Researcher: The target is the CENP-V/GFA domain-containing protein from Aspergillaceae, and its site poses a mixed chemical problem. Aromatic rings sit close to both acidic and basic side chains, and strand backbone is open to pairing. A binder of 94 residues has to satisfy all of that at once. Every structure and every binding outcome we discuss is a structure prediction model's output, not a measurement, so real binding remains unknown.

Target sequence: MPTLTGSCLCRSIEYRLRLASIDDARASLCHCRNCKKAFGTNYGLTAKVPKDTFNLTKGLPKEHVADNGSGAVIHREFCQNCGSFILEYGDAAKEHFRYICVGSLDDPEALLPKGEFFCKSRANWLPEIPSMFSMLISWGGGGFRNL

Starting binder: MIYKLYFPDGDVAILFVEPNELKKLEEDEDFRDGAAFFIKYMIAMSDPEMREKLKGRKLKIYLERDEDGEPKRVRVYLGDDEYLDIEVRRVKEN

The two are predicted to dock like this:
């Protein structure tokens, strides 16, 4: 049963993910404008996890709530001391899923991306991401057999 | 398998999907609802009129397969026998 841990930059907030399988944490890139603004970089990177797998172990994040331009309300949780973005979720998913900011994981390579959204808005200087098969082939030579 | 989803406005989503995840899309309402959220978001960000039409709605999505059983299309039910179609194409790994 994989257990992942994470925190904000200042560690006033700490959390744990207890996953039935590593495959229950699905990481994706998003090139939409909202993600670029919320993450302060040219794309967002979150891991979708079942709600009950996420548990705070220290501190409480502050929340910003707004319509995301799709008619859905999005909750974004962050550390009020250092500003680190921890997680988000929409009202439709609030009983089922959380989207964990992958950069807040203690091991930033624990969850490889399995999706990429809004590819039309990918910055011109970025290659297509994730090239998961290419990365796995490069690293292991036997990619899917090693997963 | 890698799939590209081609949205009506020309935008694209790229997904690595294991066979069991395809089965979950057909059989697991919670999994399907999560997928529908992102499909709704992709549509609504590009089309303000569709955004208003879909506001407050949980999308019903349907996976169509071709005669060989391969995913061909994701259909979004808009009510009144109307659908929005998202073309699905499989991508070779390399």
């Amino acid at each position: 049963m994989p257990t992942l841990t994470g925190s904000c930059l200042c560690r006033s907030i700490e959390y744990r993910l207890r996953l039935a399988s590593i495959d229950d944490a699905r990481a994706s890139l998003c090139h939409c404008r909202n993600c670029k603004k919320a993450f302060g970089t040219n794309y967002g990177l979150t891991a979708k996890v079942p709600k009950d797998t996420f548990n705070l172990t220290k501190g409480l994040p502050k929340e910003h709530v707004a319509d995301n331009g799709s008619g859905a309300v999005i909750h974004r949780e962050f550390c009020q001391n250092c500003g680190s973005f921890i997680l988000e979720y929409g009202d439709a998913a609030k009983e089922h899923f959380r989207y964990i900011c992958v950069g807040s994981l203690d091991d930033p390579e624990a969850l490889l991306p399995k999706g990429e959204f809004f590819c039309k808005s990918r910055a011109n200087w970025l290659p297509e991401i994730p090239s998961m098969f290419s990365m796995l082939i490069s690293w292991g030579g036997g990619g899917f057999r090693n997963l | 398998m890698i799939y590209k989803l081609y949205f009506p406005d020309g935008d694209v989503a790229i997904l690595f999907v294991e066979p069991n995840e395809l089965k979950k899309l057909e059989e697991d309402e919670d999994f399907r609802d999560g997928a529908a959220f992102f499909i709704k978001y992709m549509i609504a960000m590009s089309d303000p009129e569709m955004r208003e039409k879909l506001k407050g709605r949980k999308l019903k999505i349907y996976l169509e397969r071709d005669e060989d059983g391969e995913p061909k299309r994701v259909r979004v039910y808009l009510g009144d026998d109307e659908y929005l179609d998202i073309e699905v194409r499989r991508v070779k790994e390399n």

Researcher: The starting design is the first incumbent. The first step is p.Asp11Asn + p.Tyr41Leu, with Asp11 on the binder's second strand and Tyr41 on its second helix. What happens?

Modeller: Predicted affinity falls, so the incumbent stays. Asn11 keeps its predecessor's contacts with the target's Phe118 and Lys120, and its side chain still hydrogen-bonds to the backbone of Cys119 and Lys120. Tyr41 touches the target's Cys32, Asn68, Ser70 and Phe118 and hydrogen-bonds to Asn34; Leu41 keeps only Phe118. Losing the polar hydroxyl and the ring probably matters, though the edits are made together.

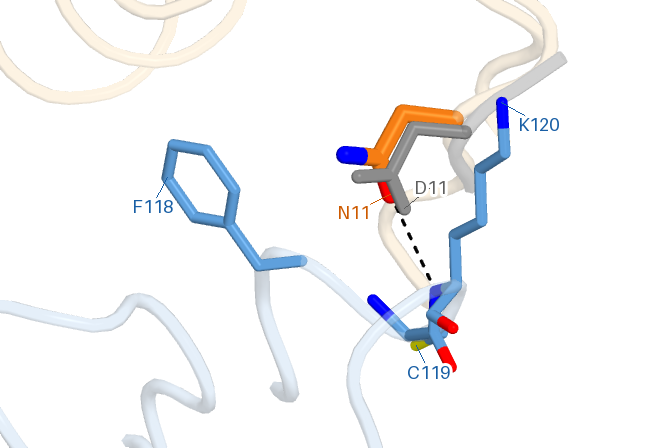
In p.Asp11Asn, the old side chain is gray, the new one orange, and target residues Phe118, Cys119 and Lys120 are blue. The close-ups each come from a single predicted structure, whose polar contacts are dashed; the text counts only contacts that most of the models share.

Researcher: Next is p.Ile2Lys + p.Asp30Asn. Residue 2 is on the first strand and residue 30 on the second helix.

Modeller: This pair is predicted to stabilize the complex, and it becomes the incumbent. Ile2 rests on the target's Phe133. Lys2 instead forms a salt bridge with Glu128 and hydrogen-bonds to the backbone of Ile129. Asp30 has no steady partner, while Asn30 grazes Phe97. Opposite charges meeting at Glu128 are a likely reason, but the share owed to Asn30 is unresolved.

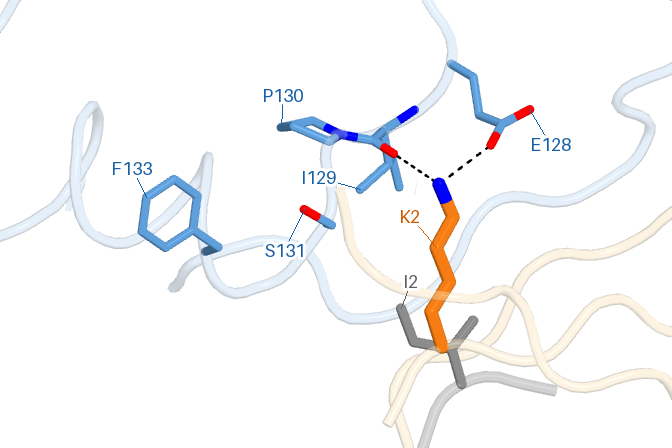
p.Ile2Lys is shown beside target residues Glu128, Ile129, Pro130, Ser131 and Phe133.

Researcher: From there, four edits come together: p.Phe16Leu + p.Gly34Ala + p.Phe38Val + p.Ala44Val. The first is on the second strand, the others on the second helix.

Modeller: Predicted affinity rises again, and all four are carried forward. Leu16 keeps its backbone hydrogen bonds to the target's Arg26 and Lys114 and still touches Lys114, Ile129 and Ser131, giving up Pro130. Ala34 loses a backbone hydrogen bond to Lys48 and only grazes Lys48 and Phe97. Val38 keeps Phe117 but not Cys30, and Val44 stays on Ser70. These contacts don't explain the gain, and no single edit can claim it.

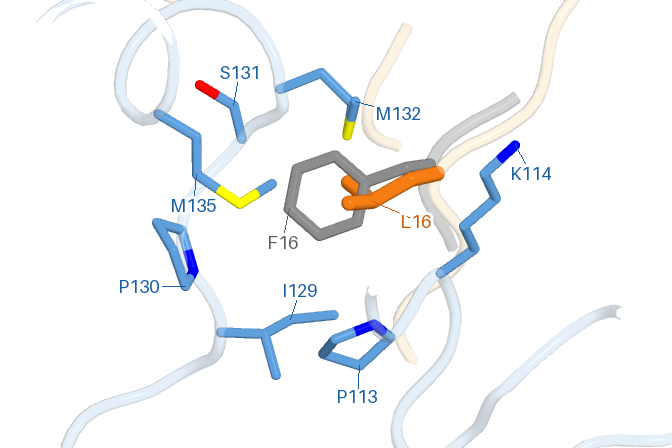
p.Phe16Leu is shown with target residues Pro113, Lys114, Ile129, Pro130, Ser131, Met132 and Met135.

Researcher: Now a single edit on the second strand, p.Ile14Lys. There is acid nearby on the target, as there is for Lys2.

Modeller: Predicted affinity drops sharply, and the incumbent stands. Ile14 pairs backbone to backbone with the target's Glu116 and touches Glu116, Cys119, Glu128 and Ile129. With Lys14 the model offers no placement it trusts, so there are no new contacts to read. Probably the greasy side chain's fit counts for more here than attraction to the acids.

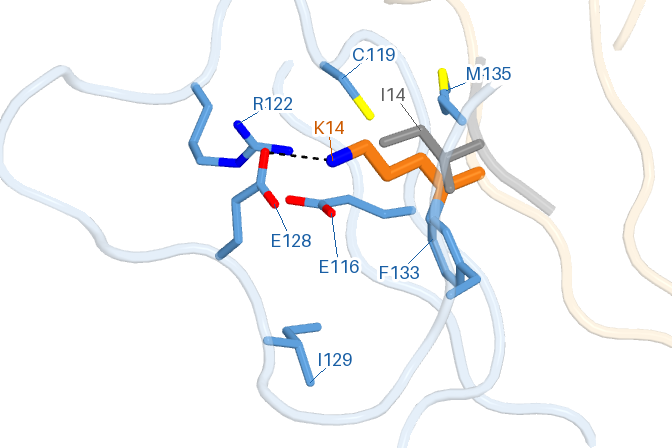
p.Ile14Lys is shown with target residues Glu116, Cys119, Arg122, Glu128, Ile129, Phe133 and Met135.

Researcher: Consider p.Asp11Ser + p.Ile14Val + p.Leu16Thr + p.Val44Phe, three strand edits and one on the helix.

Modeller: The set is predicted to destabilize the complex severely, and nothing is kept. In the incumbent, Asp11 bonds to the backbone of Cys119 and Lys120, Ile14 and Leu16 pair with the target's strand, and Val44 touches Ser70. The modelled pose of the variant is too uncertain to show which of these fails. Smaller or more polar strand side chains may contribute, but the edits can't be separated.

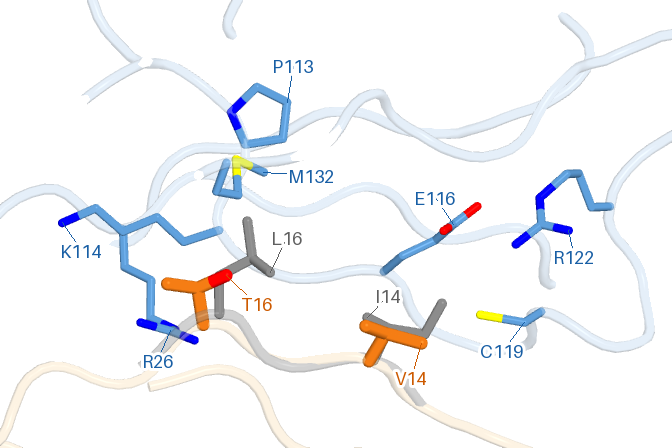
p.Leu16Thr and p.Ile14Val are shown with target residues Arg26, Pro113, Lys114, Glu116, Cys119, Arg122 and Met132.

Researcher: Another group of four is p.Pro8Leu + p.Ala13Ser + p.Ile14Val + p.Leu16Glu. Pro8 lies in a loop, and the rest are on the second strand.

Modeller: Again the predicted loss is large, and the incumbent is unchanged. Pro8 has no steady target contact, Ala13 rests on Phe117, and Ile14 and Leu16 hold the contacts already described. No reliable pose emerges for the variant. Glu16 would place a charge where Leu16 meets Ile129, a plausible cost, but one that can't be isolated from the other three.

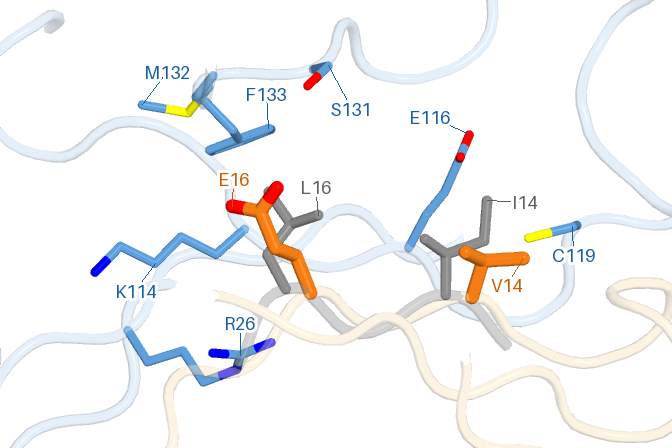
p.Leu16Glu and p.Ile14Val are shown with target residues Arg26, Lys114, Glu116, Cys119, Ser131, Met132 and Phe133.

Researcher: What about larger apolar side chains, p.Leu16Trp + p.Val38Met?

Modeller: Predicted affinity is essentially unchanged, so the incumbent remains. Trp16 keeps both backbone hydrogen bonds and touches the target's Lys114, Gly115 and Ile129, without Ser131. Met38 adds Phe118 to Phe117, and Ala34 gains Phe97. Against that, Lys2 loses Ser131, Val12 loses Cys119 and Ile14 loses Ile129. The gains and losses may simply offset each other.

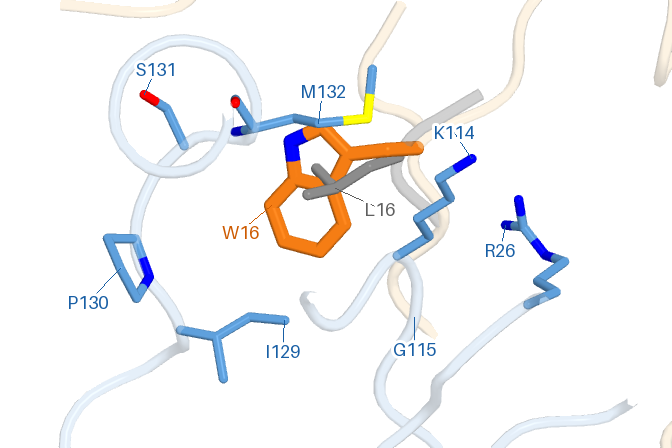
p.Leu16Trp is shown with target residues Arg26, Lys114, Gly115, Ile129, Pro130, Ser131 and Met132.

Researcher: The next step is the smallest possible trim on the second strand, p.Ala13Gly.

Modeller: It is predicted to destabilize the complex by a wide margin, and Ala13 stays. That alanine's methyl group rests against the target's Phe117; glycine has no side chain to put there. The model settles on no dependable pose for the variant. Losing the methyl, along with glycine's extra flexibility in a strand, is a reasonable inference for the drop.

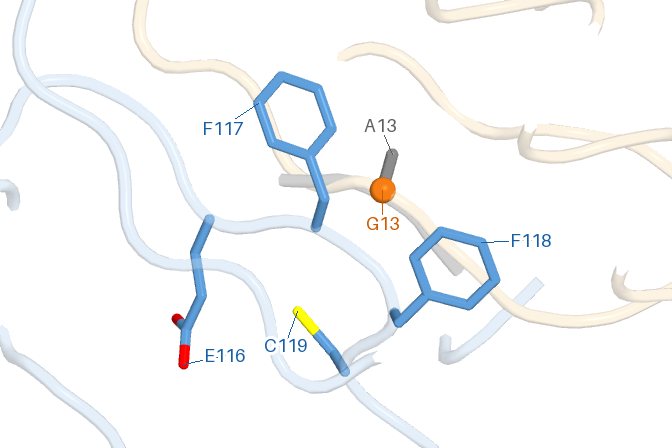
p.Ala13Gly is shown with target residues Glu116, Phe117, Phe118 and Cys119.

Researcher: On the second helix, p.Met42Asn swaps a greasy side chain for a polar one of similar length.

Modeller: Predicted affinity falls plainly, and the incumbent holds. Met42 touches both Phe117 and Phe118 of the target, whereas Asn42 reaches only Phe118. Leu16 picks up Phe133, evidently without making up the difference. A polar amide is likely a poorer partner for two aromatic rings.

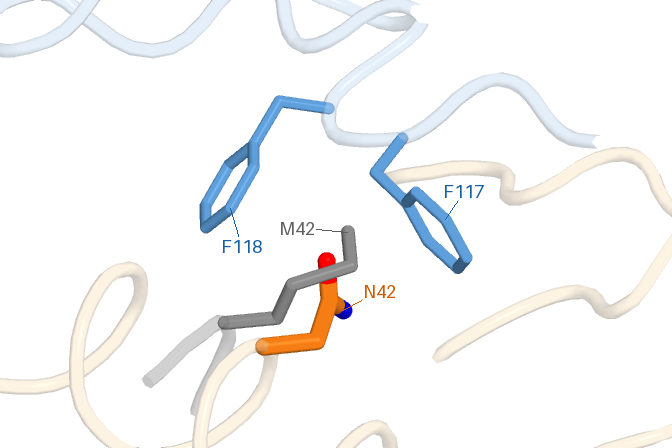
p.Met42Asn is shown with target residues Phe117 and Phe118.

Researcher: Also on that helix is p.Phe31Met, at a residue with no steady target contact.

Modeller: This one is predicted to stabilize the complex, and Met31 enters the incumbent. Met31 just grazes the target's Phe97, and nearby Ala34 now rests on the same ring. Methionine's slimmer, more flexible side chain may suit this edge better than a second ring, although such small contact changes only partly account for the gain.

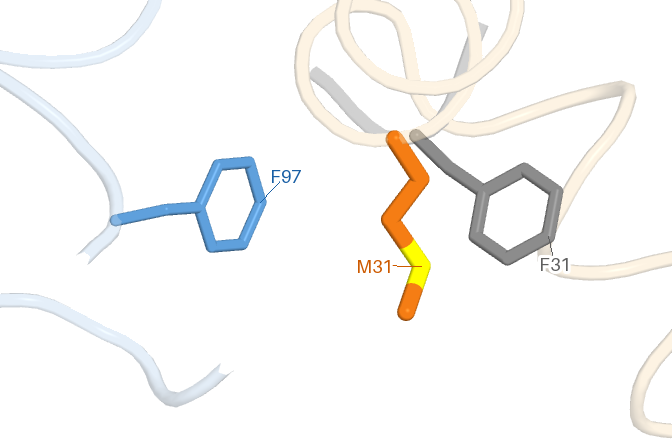
p.Phe31Met is shown with target residue Phe97.

Researcher: With Met31 in place, the step is p.Leu15Val + p.Lys55Ala, one edit on the second strand and one in a loop.

Modeller: No real change is predicted, so neither edit is adopted. Leu15 rests on the target's Phe117; Val15 makes only light contact with Arg26, Lys114, Gly115 and Phe117. Residue 55 has no steady target contact before or after. Valine is still apolar, which may be enough at position 15.

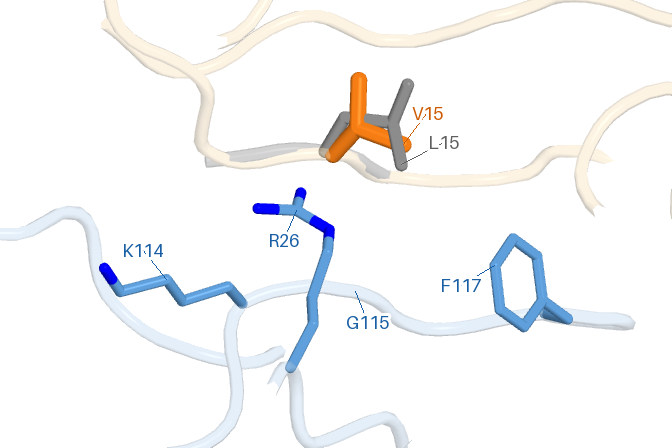
p.Leu15Val is shown with target residues Arg26, Lys114, Gly115 and Phe117.

Researcher: Next, p.Ala13Ser + p.Met31Phe, the second edit restoring the starting residue.

Modeller: Predicted affinity falls steeply, and the incumbent is retained. Ser13 pairs through its backbone with the target's Phe118 and Cys119 but loses Ala13's contact with Phe117. Phe31 moves onto Lys48. Elsewhere, Asp9 loses its backbone hydrogen bond to Lys120, and Asp11 loses Phe118 and its bond to the backbone of Cys119. New contacts from Glu21 to Arg26 and Phe37 to Ile74 don't compensate. Serine's polarity beside Phe117 is one likely cost, with Phe31 perhaps another.

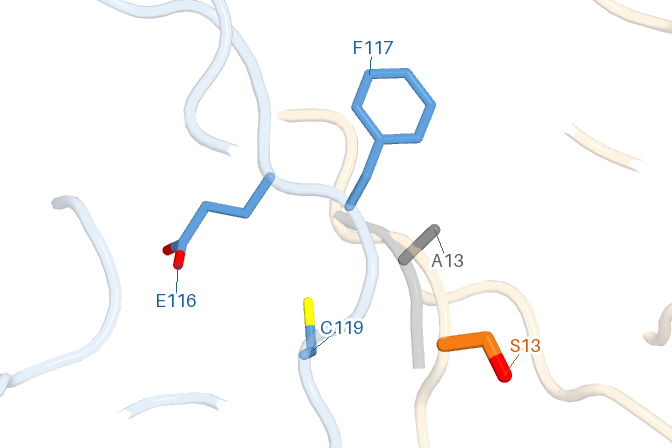
p.Ala13Ser is shown with target residues Glu116, Phe117 and Cys119.

Researcher: Four gentle swaps come next: p.Asp11Asn + p.Leu16Ile + p.Met31Leu + p.Phe37Tyr.

Modeller: The prediction barely moves, and the incumbent stays. Asn11 again keeps all of Asp11's contacts. Ile16 keeps its backbone bonds, Lys114 and Ile129, but not Ser131. Leu31 rests on Phe97, and Tyr37 adds a hydrogen bond to Asn68 while staying on Ala72. Each new side chain resembles the old one in size, which probably explains the tolerance. It also makes Leu41 the likelier culprit in the first step.

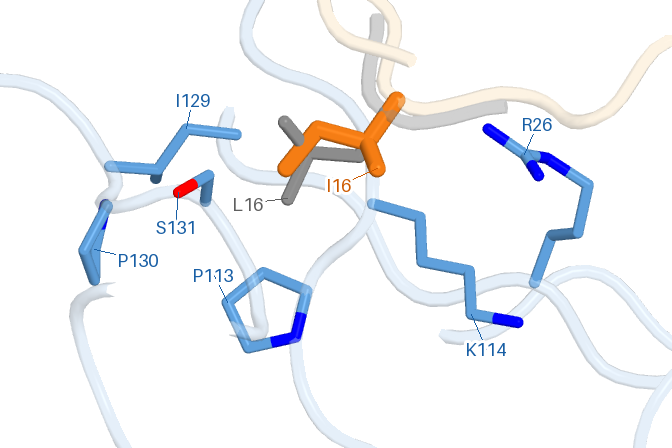
p.Leu16Ile is shown with target residues Arg26, Pro113, Lys114, Ile129, Pro130 and Ser131.

Researcher: Now two tyrosines, p.Asp11Tyr + p.Arg51Tyr, the second on the third helix.

Modeller: The pair is predicted to destabilize the complex strongly, and both original residues stay. Asp11 bonds to the backbone of the target's Cys119 and Lys120, and Arg51 touches Ser70. The variant has no trustworthy pose. At position 11, bulk is a likelier problem than lost charge, since asparagine keeps the contacts there, but Tyr51 may share the blame.

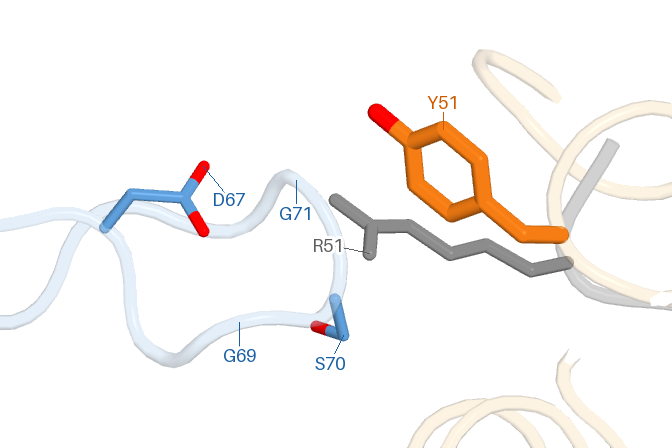
p.Arg51Tyr, laid onto the earlier design's pose, is shown with target residues Asp67, Gly69, Ser70 and Gly71.

Researcher: The following step is p.Glu21Gln + p.Phe37Leu, on the first and second helices.

Modeller: Predicted affinity falls heavily, leaving the incumbent in place. Glu21 only grazes the target's Arg26 and Lys114, and Gln21 still grazes Arg26. Leu37 shifts from Ala72 to Ala92 and Ala93. Such modest changes don't explain so large a loss.

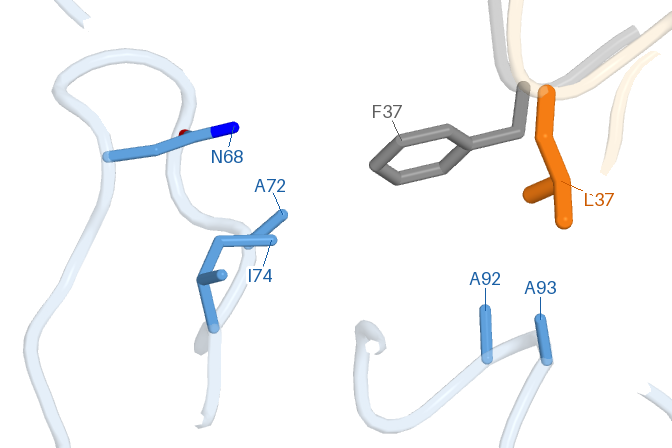
p.Phe37Leu is shown with target residues Asn68, Ala72, Ile74, Ala92 and Ala93.

Researcher: Then p.Asp11Glu + p.Ala13Leu + p.Asn30Asp + p.Tyr41Phe, which includes a return to the starting Asp30.

Modeller: A large predicted loss follows, and none of the four is kept. In the incumbent, Asn30 rests on the target's His96 and Phe97, and Tyr41 hydrogen-bonds to Asn34; Asp11 and Ala13 have the roles already described. No firm pose is available for the variant. Leu13 may be too large beside Phe117, but this step can't single it out.

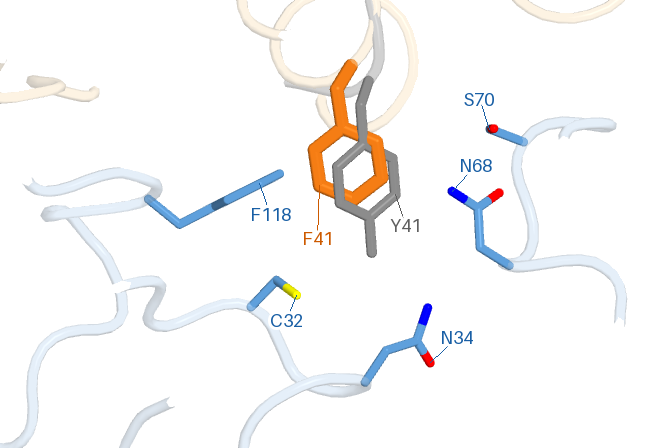
p.Tyr41Phe, laid onto the earlier design's pose, is shown with target residues Cys32, Asn34, Asn68, Ser70 and Phe118.

Researcher: A single edit follows on the second strand, p.Val12Ala.

Modeller: It is predicted to destabilize the complex greatly, so Val12 remains. Ala12 still pairs through its backbone with the target's Cys119, and also with Phe118. The losses lie elsewhere: Lys2 and Lys4 both give up their salt bridges with Glu128, and Lys2 its bond to the backbone of Ile129. Losing that charge pairing probably accounts for much of the drop, though the contacts don't show how a smaller residue 12 causes it.

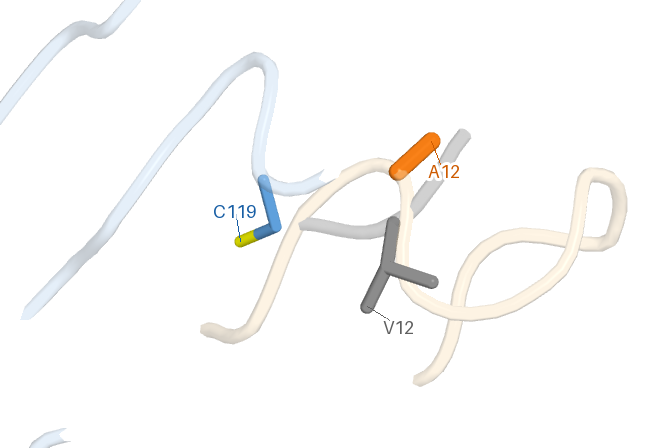
p.Val12Ala is shown with target residue Cys119.

Researcher: And p.Phe37Asp, a charge in place of a ring on the second helix?

Modeller: Predicted affinity stays about level, and the edit isn't carried forward. Asp37 touches the target's Ala92 rather than Ala72, and Asn30 loses Phe97. Residue 37 probably sits where side-chain polarity matters little.

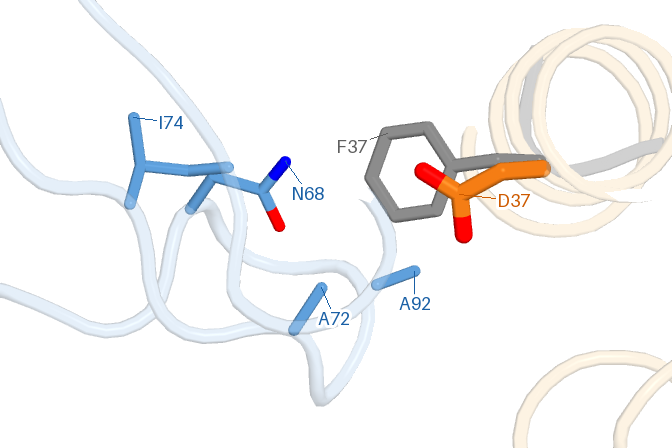
p.Phe37Asp is shown with target residues Asn68, Ala72, Ile74 and Ala92.

Researcher: That is the last step. Which design stands as the overall best?

Modeller: It is the incumbent set by p.Phe31Met, which also carries p.Ile2Lys + p.Phe16Leu + p.Asp30Asn + p.Gly34Ala + p.Phe38Val + p.Ala44Val. Its predicted affinity is far above the starting design's.

Final binder: MKYKLYFPDGDVAILLVEPNELKKLEEDENMRDAAAFVIKYMIVMSDPEMREKLKGRKLKIYLERDEDGEPKRVRVYLGDDEYLDIEVRRVKEN

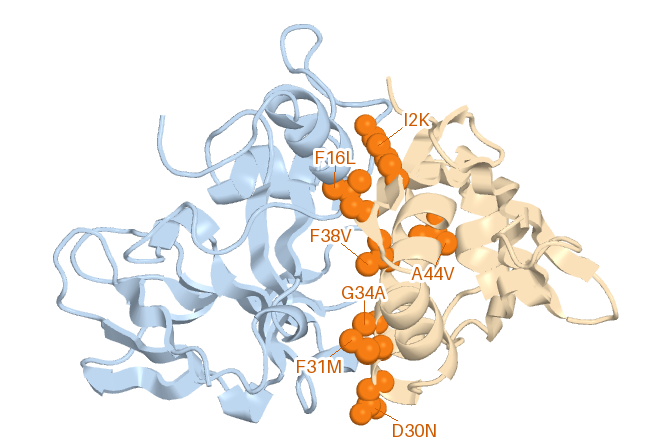
The whole final complex has the target in pale blue and the binder in pale orange, with side chains that differ from the start as orange spheres.

Researcher: What, then, does this target want from a binder?

Modeller: The predictions favor a second strand, residues 11 to 16, that pairs with the target's strand and keeps its side chains matched to their neighbours. Position 13 wants alanine: glycine alone costs a great deal, and serine and leucine appear only in groups that fare badly. Position 14 wants isoleucine rather than lysine; valine there is untested alone. Position 12 favors valine over alanine. Position 16 accepts leucine, isoleucine or tryptophan, while threonine and glutamate occur only in failing groups. Position 11 suits aspartate or asparagine, whose side chains can reach the target's backbone.

On the first strand, lysines at 2 and 4 answer the target's Glu128. On the second helix, Met42 should stay apolar against Phe117 and Phe118, and Tyr41 looks worth keeping for its ring and its bond to Asn34, though it is never tested alone. Near Phe97, methionine at 31 is favored over phenylalanine. Position 37 tolerates aspartate, so the loss seen with leucine and Gln21 remains unexplained.

What the predictions advise against is trimming or adding charge in the middle of the second strand, and placing polar groups against the paired phenylalanines.